The target is an HTH cro/C1-type domain-containing protein from Actinomycetes: MAAPLPAVILRSAREIGLDFAGWRKVLGLTAAQVADRADITRGTLRKLEQGDPSVSFHVVLRVARALGVLDTLTDALDPLASDLGRARAGQLERKRVR

The starting design is a 63-residue minibinder: SRRFRRTAAYRIERARLRRRRREAVARELELEDDANEAEAEEASREPGGVLYNFHLLRELDNA

Predicted complex (target, then binder):
């Protein structure tokens, strides 16, 4: 019996799904057009947009690419784009001796 | 400092507008599920719709 997902994970999946649907509406694309570009079914796209966390990860990437935001998604996890990652990288580069 | 408070106010308002946009998306997806895509498209352009809220977010970010 699998444990239920934490509420923060469910909320995040919901927000991400709504943001994908928001992107397609801003771009003026129908659900059918996005599903076709992503090479997935309309039903699979609906699950993603509703925030179903059980969709395969490749579906997330396919939809992000179909919407032209794949680079945005991959850039979001760049360690040098965060305050913590920049601080840690700076510590490694402060070596006095070569 | 006073600069940090202005920055916090911006982040708070932006988060509020993002939440409202997501709520509008959710309402419009339910219209689409009811097979009323034309009504959902029209709702996006009215005050409170997805496209309308996107415009508000752009105006905030450009201020």

The site is a helical surface where the target's nonpolar Leu18, Ala21 and Val26 lie among acidic Glu15 and Asp19 and basic Arg24, Lys25 and Arg46. The binder meets it mainly with helices 1 and 3. Both the structures and the effects on binding are computational predictions, not measured in any experiment. Each design is compared with the template, the best design so far.

The first mutation is Val25→Trp, at a helix 1 position that rests against the target's Leu18 and Ala21. The design ranks worse. The model cannot place it with confidence, possibly because the indole ring is too large for the space between the helices.

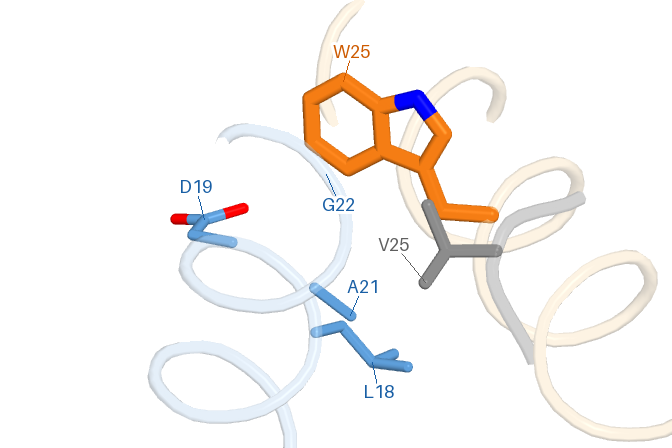
Val25→Trp, with the old side chain gray, the new one orange, and target Leu18, Asp19, Ala21 and Gly22 blue. Each close-up shows one of several predicted models, with close polar atoms joined by dashes; the text counts only contacts that most of the models share.

Next door, Ala26→Leu enlarges a binder residue that only grazes target Arg14 and Leu18. This is predicted to be severely damaging. No reliable pose emerges, which suggests that there is room here for little more than a methyl group.

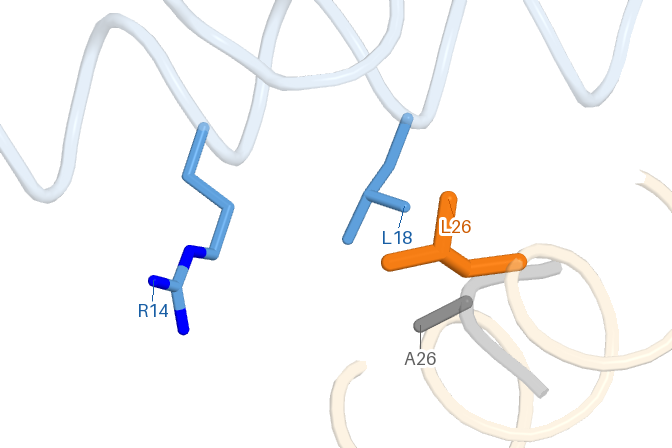
Ala26→Leu beside target Arg14 and Leu18.

In binder helix 3, Leu51→Gln puts an amide where leucine leans on target Val26. The mutation is predicted to be tolerated, with no clear gain, and is not kept. The binder shifts: Gln51 has no stable partner, and its neighbors Val50 and Phe54 leave the target. Helix 1 may compensate, as Val25, Ala26 and Glu28 gain packing against target Gly22, Leu18 and Lys25, respectively.

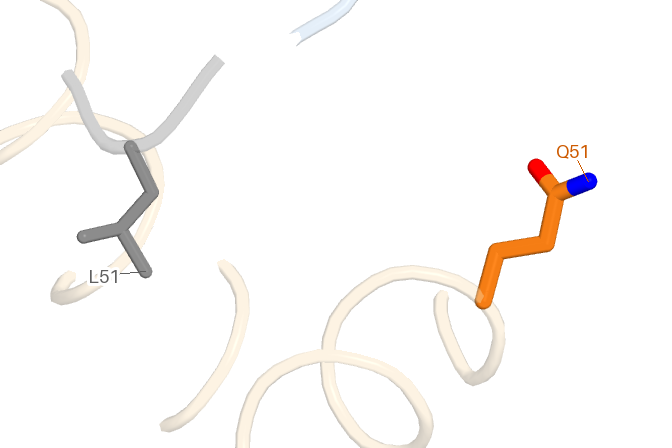
Leu51→Gln, with the old binder overlaid on the new pose.

Val50→Gln makes a similar change to the binder residue lying against target Lys25. This design ranks about level with the template, which stays. Again the pose moves, helix 3 loses its contacts and helix 1 gains the same new ones, so the starting binder seems to have two comparable ways to sit.

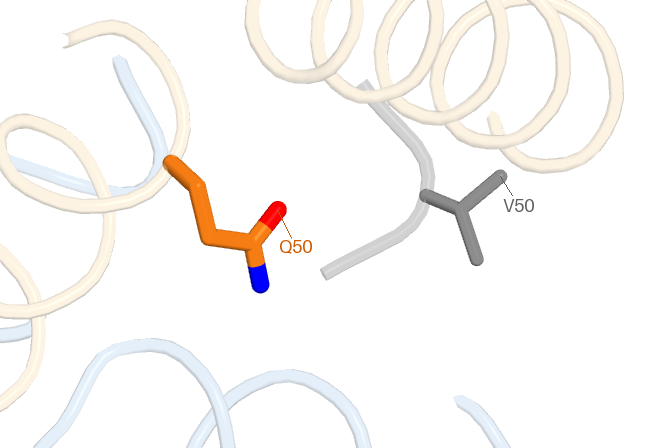
Val50→Gln, with the old binder overlaid on the new pose.

The next design combines Arg22→Tyr and Phe54→Val. Binder Arg22 packs against target Glu15 and Leu18 and forms salt bridges with Glu15 and Asp19, while Phe54 covers target Val26. By the model, the result is less likely to bind. Its pose is uncertain, and either the lost charge or the smaller hydrophobic side chain could be responsible.

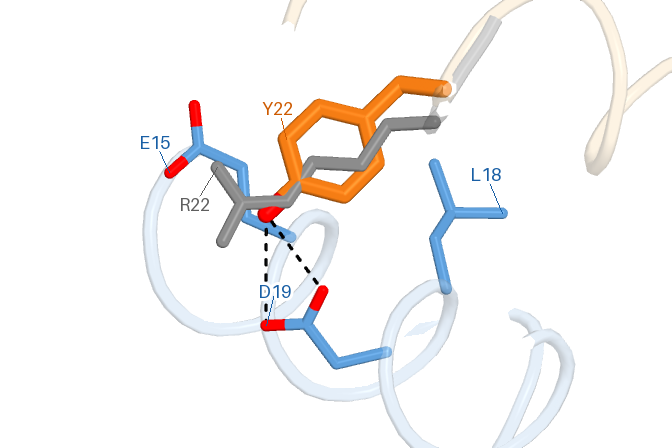
Arg22→Tyr near target Glu15, Leu18 and Asp19.

Arg22→Lys keeps a positive charge facing those acids, and comes with Leu29→Ile, at a residue touching target Ala21. The pair ranks worse. The model settles on no dependable arrangement. Lysine's shorter reach or isoleucine's branching near the backbone may matter, but the effects cannot be separated.

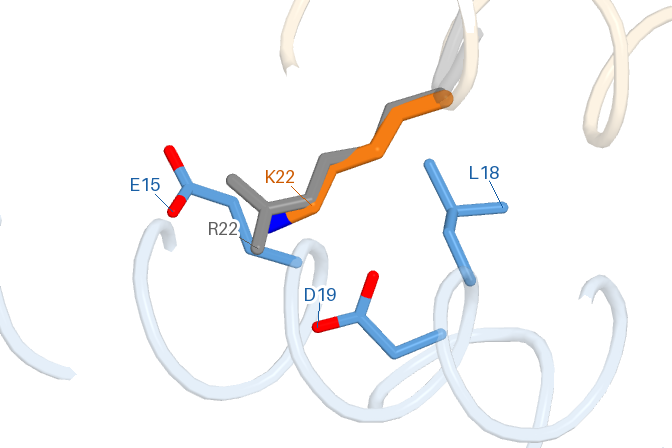
Arg22→Lys near target Glu15, Leu18 and Asp19.

Leu29→Ser changes the same contact with target Ala21, together with Ser44→Glu in helix 2, where serine just brushes target Lys25. The model finds this design much less likely to bind. It has no trustworthy pose; losing leucine's nonpolar bulk is a plausible cause, though the added acid may contribute.

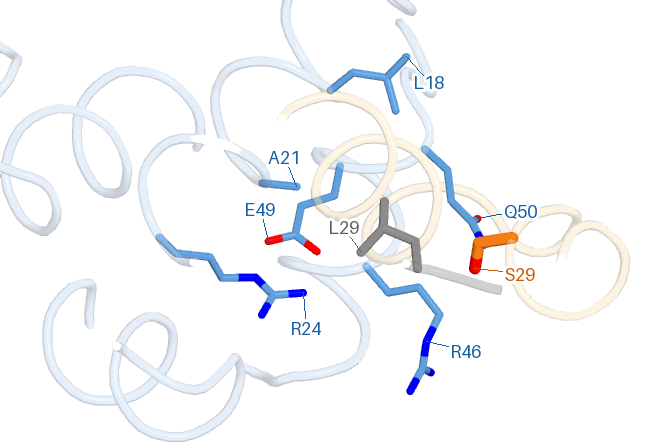
Leu29→Ser overlaid on the earlier pose, with target residues including Ala21, Arg24 and Glu49.

Arg22→Tyr returns with Leu51→Val, altering the binder's contacts with the acidic pair and with target Val26. The combination is predicted to be damaging. Its placement is again unclear. Each design lacking Arg22 has fallen behind, which points to a role for arginine, although none changes it alone.

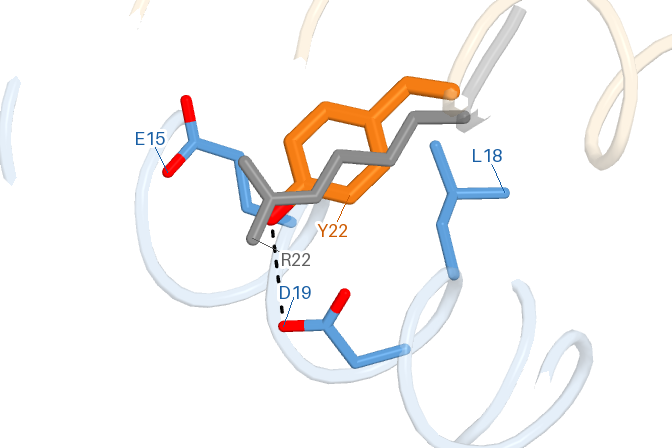
Arg22→Tyr with target Glu15, Leu18 and Asp19.

Val25→Leu modestly lengthens the binder side chain facing target Leu18 and Ala21. It ranks worse. As with tryptophan, no convincing pose is found, so this spot appears to suit a compact residue.

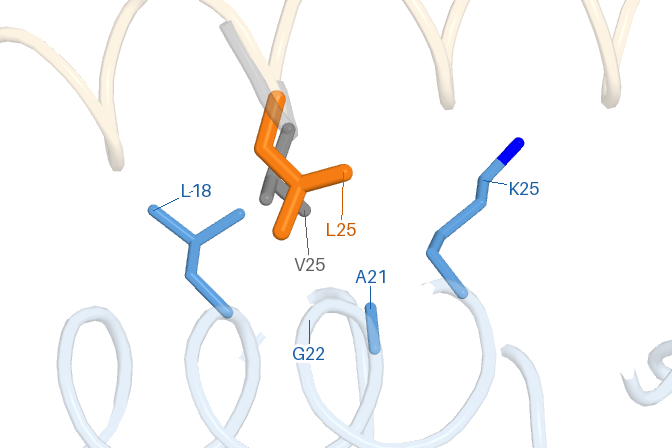
Val25→Leu among target Leu18, Ala21, Gly22 and Lys25.

Arg21→Phe replaces a helix 1 residue that forms a salt bridge with target Asp19. The mutation is predicted to be advantageous, and this design becomes the template. Phe21 lies over target Gly22 and Val26, binder Val25 also reaches Gly22, and binder Arg18 takes over the bridge to Asp19. Because glycine has no side chain, it probably leaves a shallow hollow that a flat ring can cover.

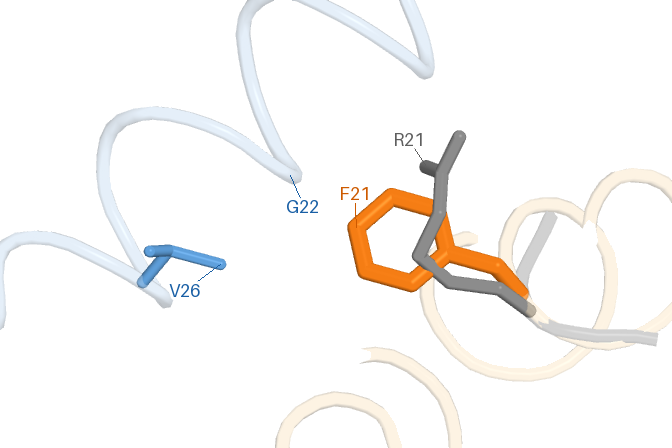
Arg21→Phe with target Gly22 and Val26, the old binder overlaid on the new pose.

Arg18→Leu removes the binder's new partner for target Asp19, while Asn53→Leu changes a helix 3 residue with no lasting target contact. The design ranks far better, and both mutations enter the template. Neither leucine holds steadily to the target, and the only added contact is binder Glu28 packing against target Lys25. That hardly explains so large a gain. Leucine favors helices and might stabilize the binder itself, but neither mutation can be credited alone.

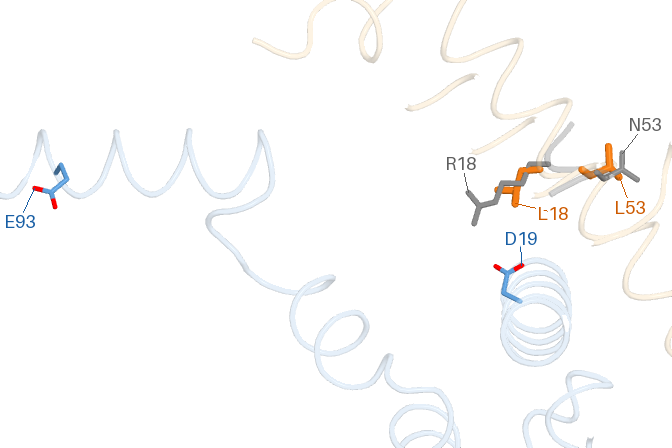
Arg18→Leu and Asn53→Leu, with target Asp19 and Glu93.

Ser44→Ala removes the hydroxyl from the helix 2 residue that skims target Lys25. Binding becomes less likely, by the model. Alanine makes no persistent target contact, and so small a difference leaves the cause unclear.

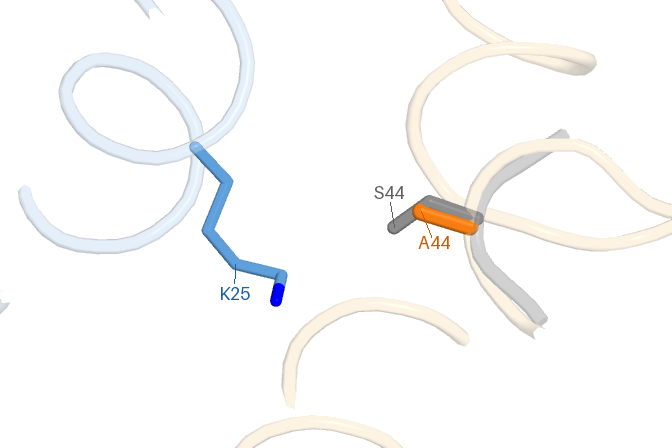
Ser44→Ala near target Lys25.

Arg22→Thr shortens the binder residue bridging target Glu15 and Asp19, and Ala40→Lys adds a charge where helix 2 lightly meets target Lys25. Together they are predicted to be highly damaging. Thr22 retains only the packing against target Leu18, and Lys40 finds no regular partner. Although binder Ala26 gains contact with target Leu18, Phe21 leaves target Gly22, Glu28 stops packing against Lys25, and Asp33 loses its bridge to target Arg46. Binder Glu32 also approaches the like-charged target Glu49. The lost arginine bridges, repulsion between the lysines, or both may unsettle the interface.

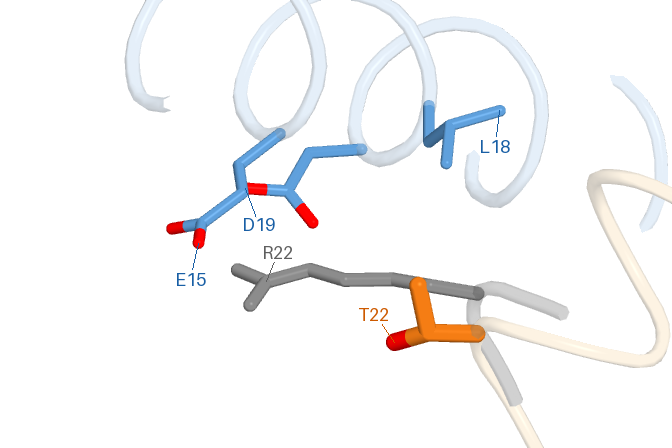
Arg22→Thr beside target Glu15, Leu18 and Asp19.

Val50→Ile adds a carbon to the helix 3 residue resting on target Lys25. The design ranks worse. Isoleucine keeps that packing, so the contacts offer no explanation, particularly as glutamine is tolerated here in the starting design.

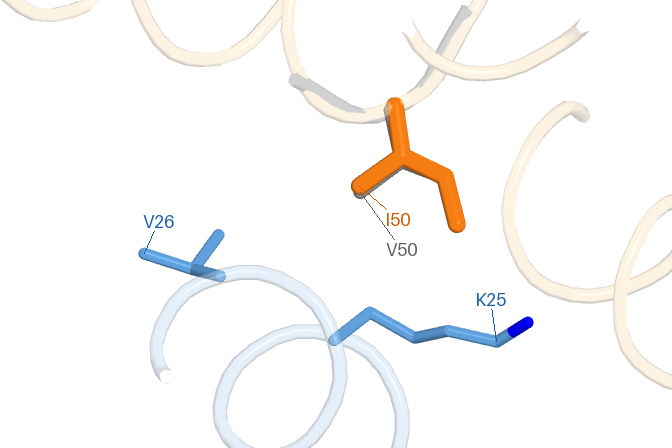
Val50→Ile beside target Lys25 and Val26.

Phe54→Asp swaps the binder ring that covers target Val26 for a short acid. By the model, this design is far less likely to bind. Asp54 fails to engage, the pose shifts, and binder Val50 and Leu51 lose their hold as well. The glutamine designs shed those contacts at no evident cost, but gained helix 1 packing that is not added here. A charge within this nonpolar cluster may also disturb the binder's fold.

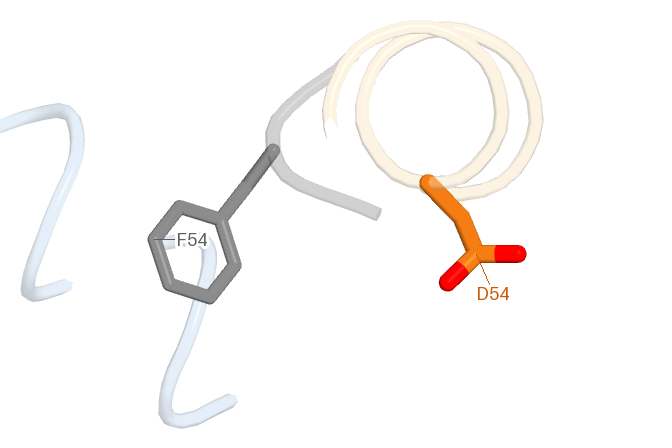
Phe54→Asp, with the old binder overlaid on the new pose.

Glu37→Arg reverses the charge of a helix 2 residue that has no stable target contact. The reversal is predicted to be damaging. Arginine gains no partner either, so direct contacts do not account for it; a positive charge may simply be unwelcome near the basic side of the site.

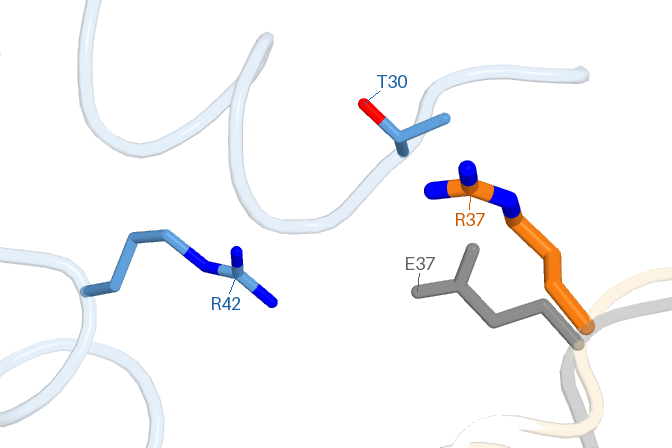
Glu37→Arg with target Thr30 and Arg42.

Asn36→Gly alters the binder loop before helix 2, at a residue with no consistent target contact. It ranks better and is kept. Glycine itself stays unengaged, but neighboring Glu37 now forms a salt bridge with target Arg24, packs against Thr30 and hydrogen-bonds to the backbone of Ala31. Glycine allows backbone angles that other residues resist, which probably lets the glutamate turn toward the target.

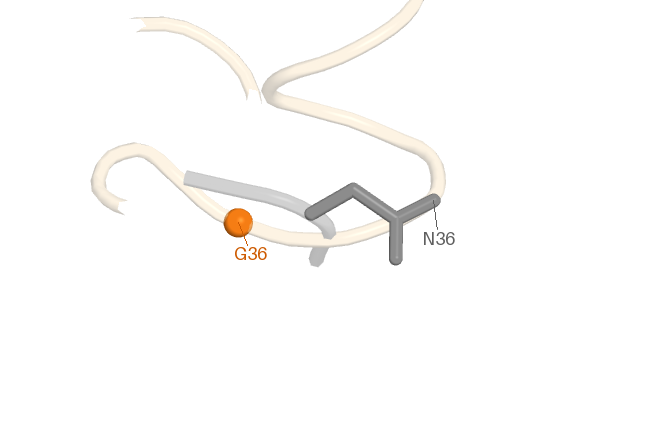
Asn36→Gly in the binder.

The best design carries Arg18→Leu, Arg21→Phe, Asn36→Gly and Asn53→Leu. It ranks far better than the start, and its interface is predicted with confidence.

Its sequence is: SRRFRRTAAYRIERARLLRRFREAVARELELEDDAGEAEAEEASREPGGVLYLFHLLRELDNA

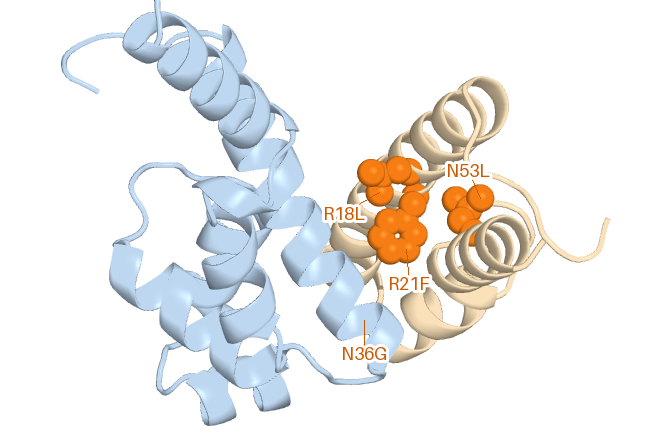
The final complex, with the target pale blue, the binder pale orange and side chains that differ from the start as orange spheres.

Against this target, the predictions favor a nonpolar center flanked by matched charges. On binder helix 1, aromatic Phe21 covers target Gly22 and Val26, compact Val25 and Ala26 fit against target Leu18, and Leu29 meets target Ala21 and Glu49. Helix 3 adds hydrophobic Val50, Leu51 and Phe54 over target Lys25 and Val26, although the first two each accept glutamine in the starting design.

On one flank, the model prefers binder Arg22 opposite target Glu15 and Asp19. On the other, the binder's acidic Glu28, Glu32, Asp33 and Glu37 answer target Arg24, Lys25 and Arg46. Away from direct contact, it favors glycine at binder position 36 and the leucines at 18 and 53, taken as a pair. The predictions argue against enlarging binder positions 25 and 26, replacing Arg22 or Leu29 (both changed only in combinations), and introducing arginine at 37, alanine at 44, isoleucine at 50 or aspartate at 54.